Interviewer: The target is a rhodanese domain-containing protein from Halobacteria.

Target sequence: MTLTVEPPESPDITNRGLPRALEPADSLEGTSDLRREELEGILRDGAWSEAFNEWAEYTDLDEAEYERIRDAGLFHELDFYWDPLEARLRFEVPTLPSALAEQTDLASKATTELTDLGHIVVERLEDGYVDWGEEGDSGDTWSEETFESG

Starting nanobody sequence: EVQLVESGGGLVQAGGSLRLFCAASGFDFGNSLMAWLRQAPGKRREWVAYILPKGYARYADSVRDRFTISRDNAKNTVSLQMNSLKPEDTAIYFCAAGPYNGYDYGKRVGDYDHWGQGTQVTVSS

Co-folded model of the target and the binder:
Amino acid sequence: MTLTVEPPESPDITNRGLPRALEPADSLEGTSDLRREELEGILRDGAWSEAFNEWAEYTDLDEAEYERIRDAGLFHELDFYWDPLEARLRFEVPTLPSALAEQTDLASKATTELTDLGHIVVERLEDGYVDWGEEGDSGDTWSEETFESG
Amino acid sequence: EVQLVESGGGLVQAGGSLRLFCAASGFDFGNSLMAWLRQAPGKRREWVAYILPKGYARYADSVRDRFTISRDNAKNTVSLQMNSLKPEDTAIYFCAAGPYNGYDYGKRVGDYDHWGQGTQVTVSS
């Protein structure tokens, strides 16, 4: 079924805390860059809207179900980040609020549909990212002023 | 017991078409990431296409607009329609299944837990 709604505004991910998947990893001690500013820029530049519109073609939500999930804030609560330990883009589906979680059928649909959307968004973020894993070439921390003559 | 069984491979002339099928059993197919990957002689296994439980599909650039992945969750099957075949499409094609979660985006061989035995596709000049 195709859902015909305007995409909601992209999530503001730069002020998020540590993702739940990374909370046990004390090696991240706040010095690790989860690259959220770069990802937010890509989301705002069109990746969010494109992913949402593709997702809307495949979703099983009807408009009423969509509006309940949207009104619960769940699209705005999706999180996206670079996992420096696994060297890959990741997302997190938010914890459902109690009122929605008590509606077993809708809660199950919300979790599944937000997972689908998160996966599609990560694909769009990856399309916008060149050399995510290659940014760490050994020469980047070294300045070129060591070349001797010119 | 998890099983993925590919079929439909064969010899075809350049410009021709083939349809590959994968029959799956022994796991939660309807909630799995499903994919086709291929391995040409002397090369590493590479991703060709994947498809999410609800039908969203992505393709490697080399096969975009020529290949179509589809799934039938009622029959636990995945298929790959391959059109306008080129000699460089010659490879063993593998059906693969992986977890559907927030970590695995489907383009790495390591994203897949289960594999079929593969079916040979040979595209002649």

Every structure and change in binding described here is predicted, not measured. What does L33I do in the binder's CDR1?

Designer: It scores above the start and becomes the parent sequence, on which candidates are built and against which they are compared. I33 only grazes target H119, and the start has no reliable pose, so contacts leave the gain unexplained.

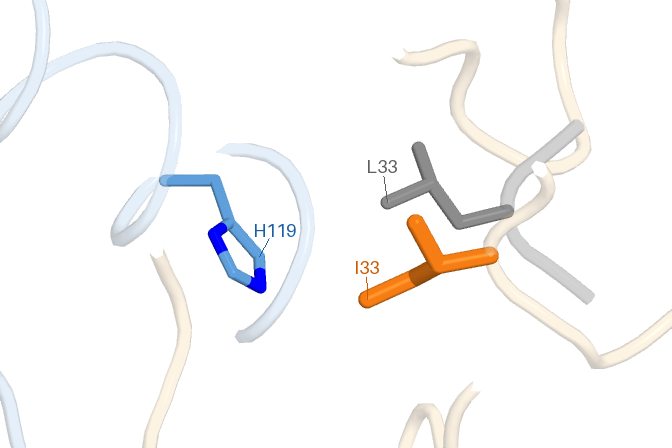
L33I near target H119, with the old side chain gray, the new one orange and the target blue. These views use one predicted model apiece and draw its polar contacts as dashes; the text follows the consensus of the predictions, so the two can differ.

Interviewer: And Y105E, in CDR3?

Designer: Computed binding goes down, so Y105 stays. The tyrosine rests against target H119 while its backbone hydrogen-bonds to target R88. With glutamate, the binder cannot be placed with confidence.

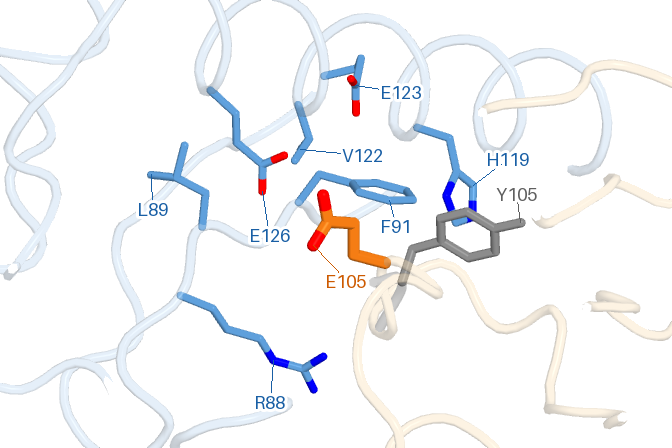
Y105E among target residues including R88, H119, E123 and E126.

Interviewer: What about Y56W/G102L/K107N, spanning CDR2 and CDR3?

Designer: Predicted binding is far stronger, and all three substitutions are kept. W56 retains the tyrosine's packing against target Y58 and I120, hydrogen-bonds to target E54 and reaches target E123. L102 leans on target V93 and T115, which glycine only brushed. N107 gives up lysine's salt bridges to target E123 and E126. The pose also moves, and this candidate alone cannot divide the credit.

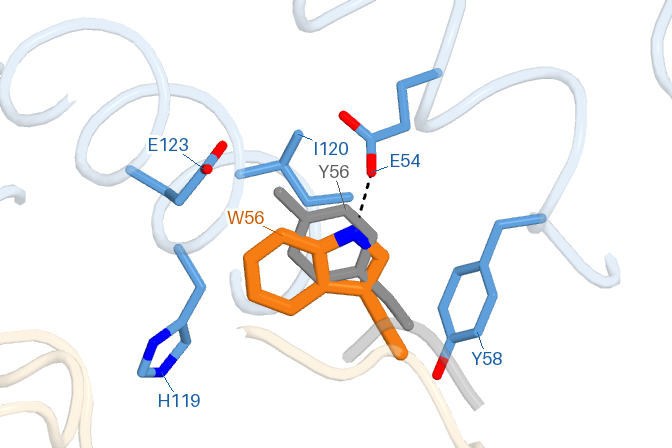
Y56W with target E54, Y58, I120 and E123.

Interviewer: What if N107K restores the lysine?

Designer: It scores below the parent sequence, so N107 stays despite its faint contacts. Lysine regains a salt bridge to target E123, but the binder shifts, separating its K54 from target T112 and its L102 from target V93. The charge pair may cost more elsewhere than it earns.

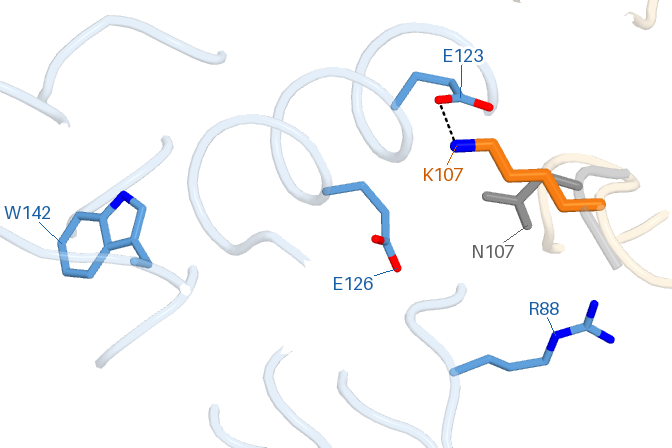
N107K with target R88, E123, E126 and W142.

Interviewer: And N107F?

Designer: It is predicted to bind far more weakly and is dropped. Phenylalanine settles against target H119, but those same two contacts vanish, along with binder R108's hydrogen bond to the backbone of target A87. A modest polar side chain seems easier to accommodate here.

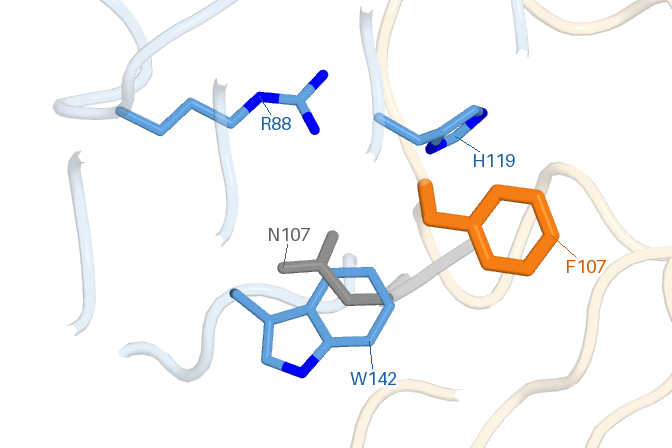
N107F with target R88, H119 and W142, the old binder overlaid on the new pose.

Interviewer: How does W56Y/Y103S/Y105S fare?

Designer: The predicted effect is strongly negative, and none is kept. Y56 loses tryptophan's hydrogen bond to target E54. The serines hydrogen-bond to target R90 and R88, but lack the tyrosines' packing against target A21, E92, L89, V122 and E126. Any of these losses could contribute.

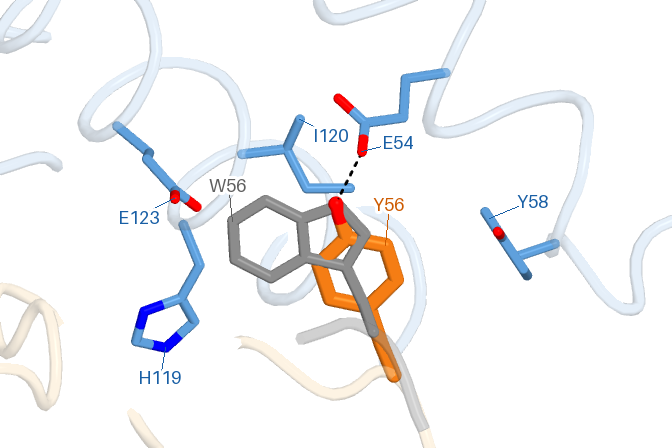
W56Y from the triple substitution, with target E54, Y58, I120 and E123.

Interviewer: And W56Y alone?

Designer: It scores far below the parent sequence, so W56 stays. Tyrosine hydrogen-bonds to target E54 and E123 but no longer lies against target Y58. Polar contacts apparently cannot replace tryptophan's broader ring.

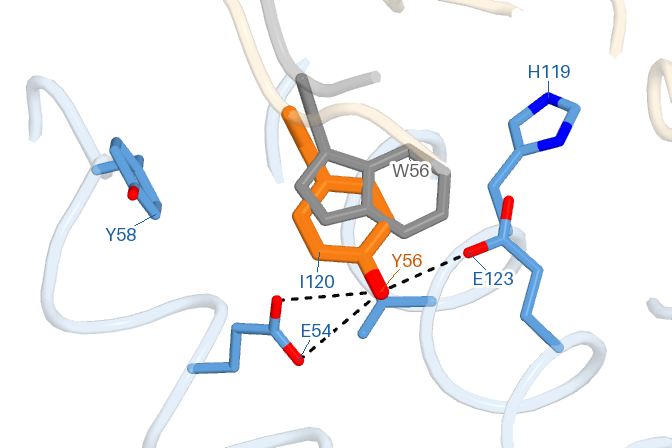
W56Y alone, with target E54, Y58, I120 and E123.

Interviewer: What does L102P do?

Designer: Computed binding goes up, and P102 joins the parent sequence. Leucine touched target V93 and T115; proline keeps the first contact and adds a backbone-to-backbone hydrogen bond there. Its ring may hold CDR3 in a suitable shape, although binder Y103 loses touch with target A21.

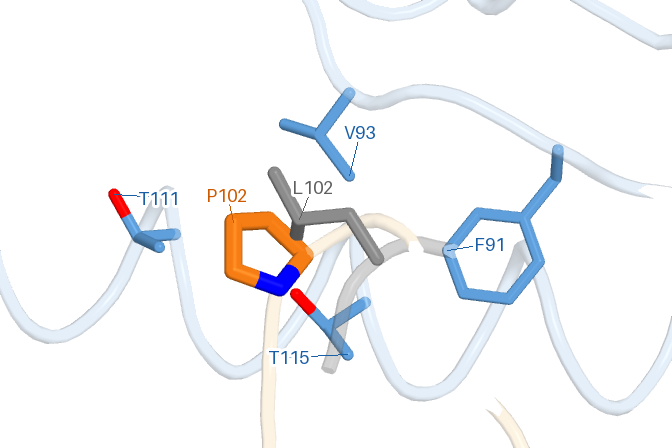
L102P with target F91, V93 and T115.

Interviewer: What about W56R?

Designer: Predicted binding is much weaker, and it is set aside. Arginine forms salt bridges with target E54 and E123 but loses tryptophan's contact with target Y58, and the altered pose takes binder L52 off target D116. Matching the nearby charges seems less valuable than the indole's fit.

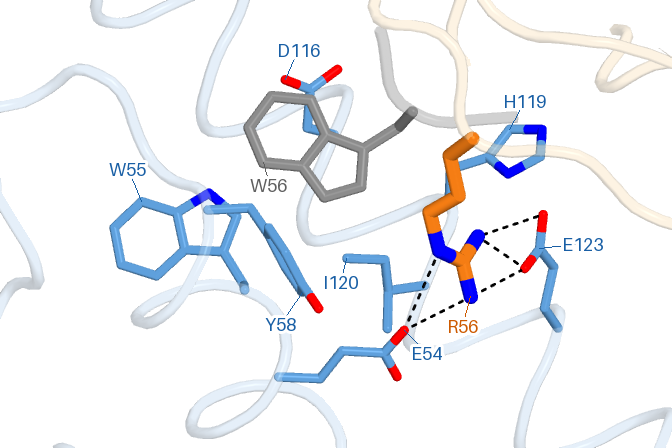
W56R with target E54, Y58, I120 and E123.

Interviewer: And P102Y/N107G/V109S?

Designer: Computed binding goes down sharply, so the parent sequence stands. Y102 moves its packing and backbone hydrogen bond from target V93 to F91. G107 loses the hydrogen bond asparagine now makes to target R88, while S109 reaches target W142 where valine had no lasting contact. The pose changes too, and no single substitution can be blamed.

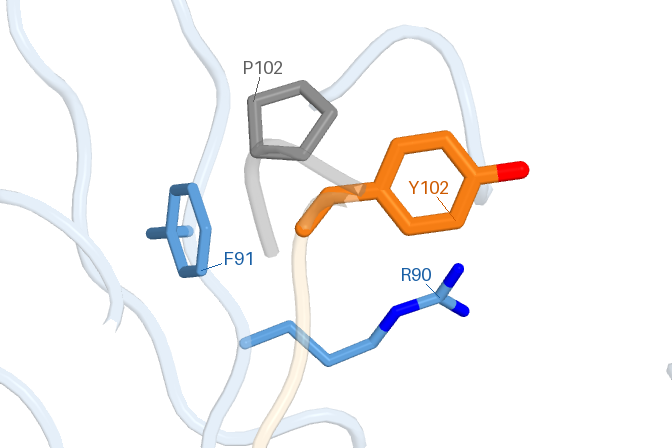
P102Y with target R90 and F91, the old binder overlaid on the new pose.

Interviewer: What happens with Y100F, in CDR3?

Designer: The predicted effect is negative, and Y100 remains. Phenylalanine still lies against target T112 and T115, but tyrosine's hydrogen bonds to target D116 and the target T112 backbone are gone. That suggests the hydroxyl matters.

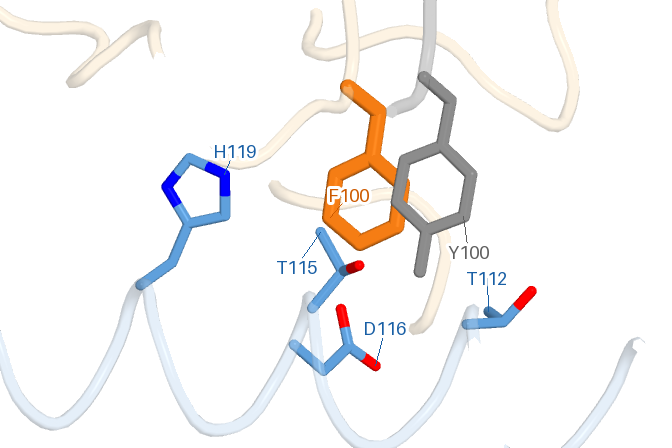
Y100F with target T112, T115, D116 and H119.

Interviewer: How does W56Y do with P102 in place?

Designer: It again scores far below the parent sequence and is dropped. Tyrosine keeps contact with target Y58 and I120 and hydrogen-bonds to target E123. However, the binder moves, breaking the hydrogen bonds from its Y50 to target H119 and its P102 to target V93. Simply touching target Y58 is apparently not enough.

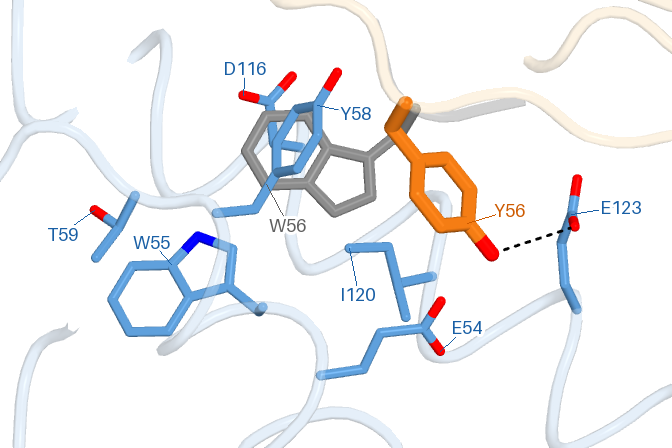
W56Y with target E54, W55, Y58, I120 and E123.

Interviewer: And Y100N?

Designer: This candidate is predicted to bind more weakly, so tyrosine stays. Asparagine hydrogen-bonds to target D116 and H119 but loses the ring's packing on target T112 and T115, and binder K54 loses its salt bridge to target E113. Together with Y100F, this suggests both ring and hydroxyl contribute.

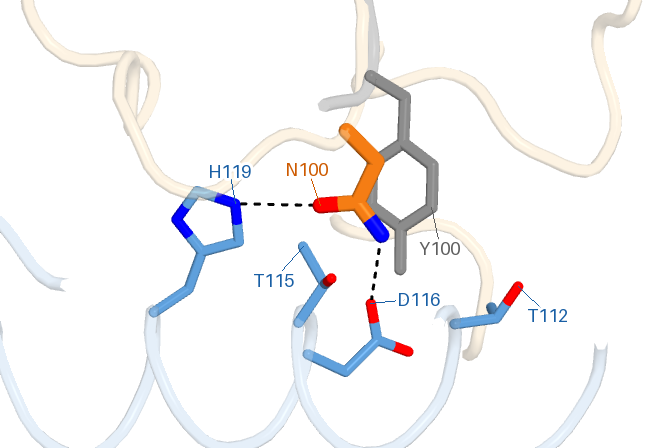
Y100N with target T112, T115, D116 and H119.

Interviewer: What about Y50T, in CDR2?

Designer: Computed binding goes down, and Y50 is retained. Tyrosine both rests on and hydrogen-bonds to target H119. Threonine, probably too short to reach, makes no lasting contact, and the pose shifts.

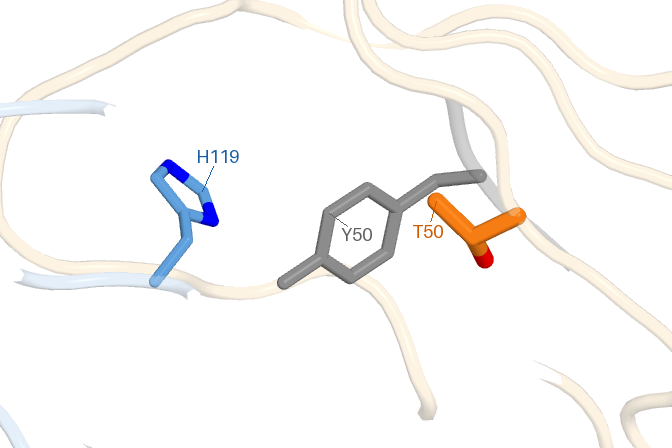
Y50T beside target H119.

Interviewer: And Y50F?

Designer: It also scores below the parent sequence and is not kept. Phenylalanine preserves the ring yet loses both interactions with target H119, so the hydroxyl may be what holds the ring there.

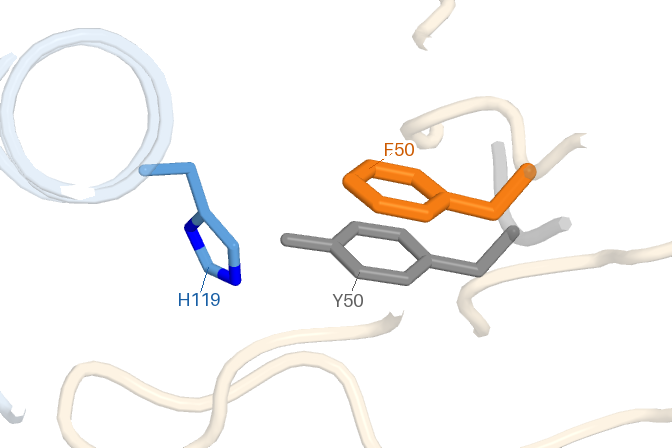
Y50F beside target H119.

Interviewer: What does L52S do in the same loop?

Designer: Predicted binding is far weaker, so L52 stays. Leucine covers target D116 and H119, whereas serine only skims the aspartate. The binder shifts, and its P102 loses the hydrogen bond to target V93. Nonpolar bulk seems useful even against this polar stretch of helix.

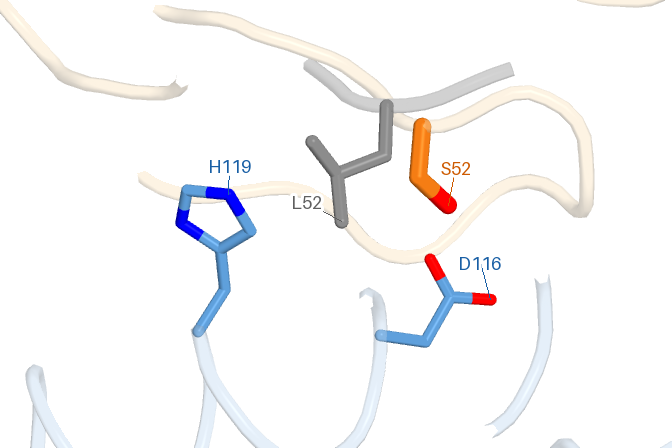
L52S with target D116 and H119.

Interviewer: And W56K?

Designer: The predicted effect is strongly negative, and W56 remains. A flexible, charged chain is presumably a poor replacement for the ring against target Y58 and I120, but there is no dependable pose to inspect.

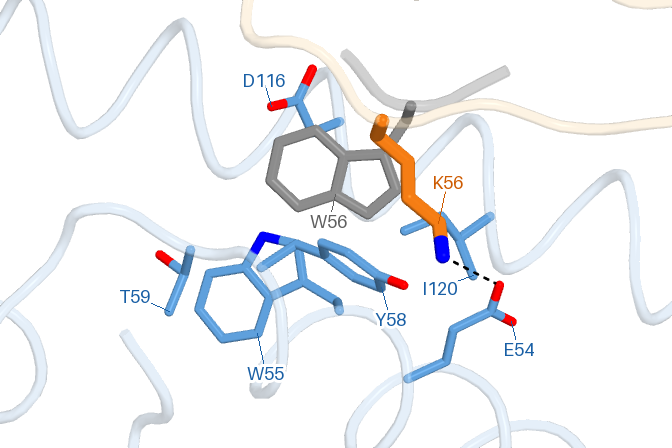
W56K with target E54, Y58, D116 and I120.

Interviewer: What does Y105E do in the current parent sequence?

Designer: It is predicted to bind more tightly and is kept. Tyrosine lay along target R88, L89 and R90 and against target H119; glutamate hydrogen-bonds to that histidine and touches target V122. In the shifted pose, binder Y100 gains a hydrogen bond to the target D116 backbone, while binder Y50 and P102 lose theirs to target H119 and V93. The same substitution scored below an earlier parent sequence, so its effect appears to depend on the substitutions adopted since.

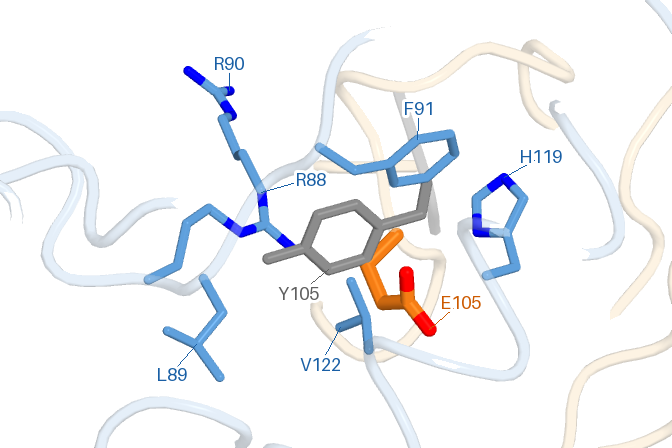
Y105E with target R88, L89, R90, H119 and V122.

Interviewer: Which candidate comes out best overall?

Designer: The one carrying L33I/Y56W/G102P/Y105E/K107N. It scores far above the start, with a confidently predicted interface.

Final sequence: EVQLVESGGGLVQAGGSLRLFCAASGFDFGNSIMAWLRQAPGKRREWVAYILPKGWARYADSVRDRFTISRDNAKNTVSLQMNSLKPEDTAIYFCAAGPYNPYDEGNRVGDYDHWGQGTQVTVSS

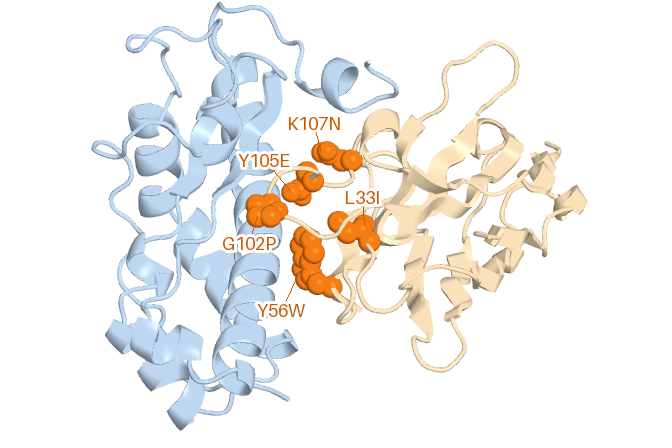
The final complex, with the target pale blue, the binder pale orange and side chains that differ from the start as orange spheres.

Interviewer: So what does this target want from a binder?

Designer: In CDR2, the predictions favor tryptophan at 56 against target E54, Y58, I120 and E123, and leucine at 52 over target D116 and H119. Binder K54 adds salt bridges to target D60, E113 and D116, though no candidate varies it. Tyrosine is favored at 50, at least before Y105E removes its contact.

In CDR3, they favor tyrosine at 100 for packing and hydrogen bonds, rigid proline at 102, and compact, polar asparagine at 107, which ends up hydrogen-bonded to target R88 and E126. Glutamate at 105 is favored only alongside the other retained substitutions.

They argue against shrinking L52, removing the ring or hydroxyl of Y100, putting lysine or phenylalanine at 107, and trading W56 for tyrosine or a positive charge, even when that brings new salt bridges.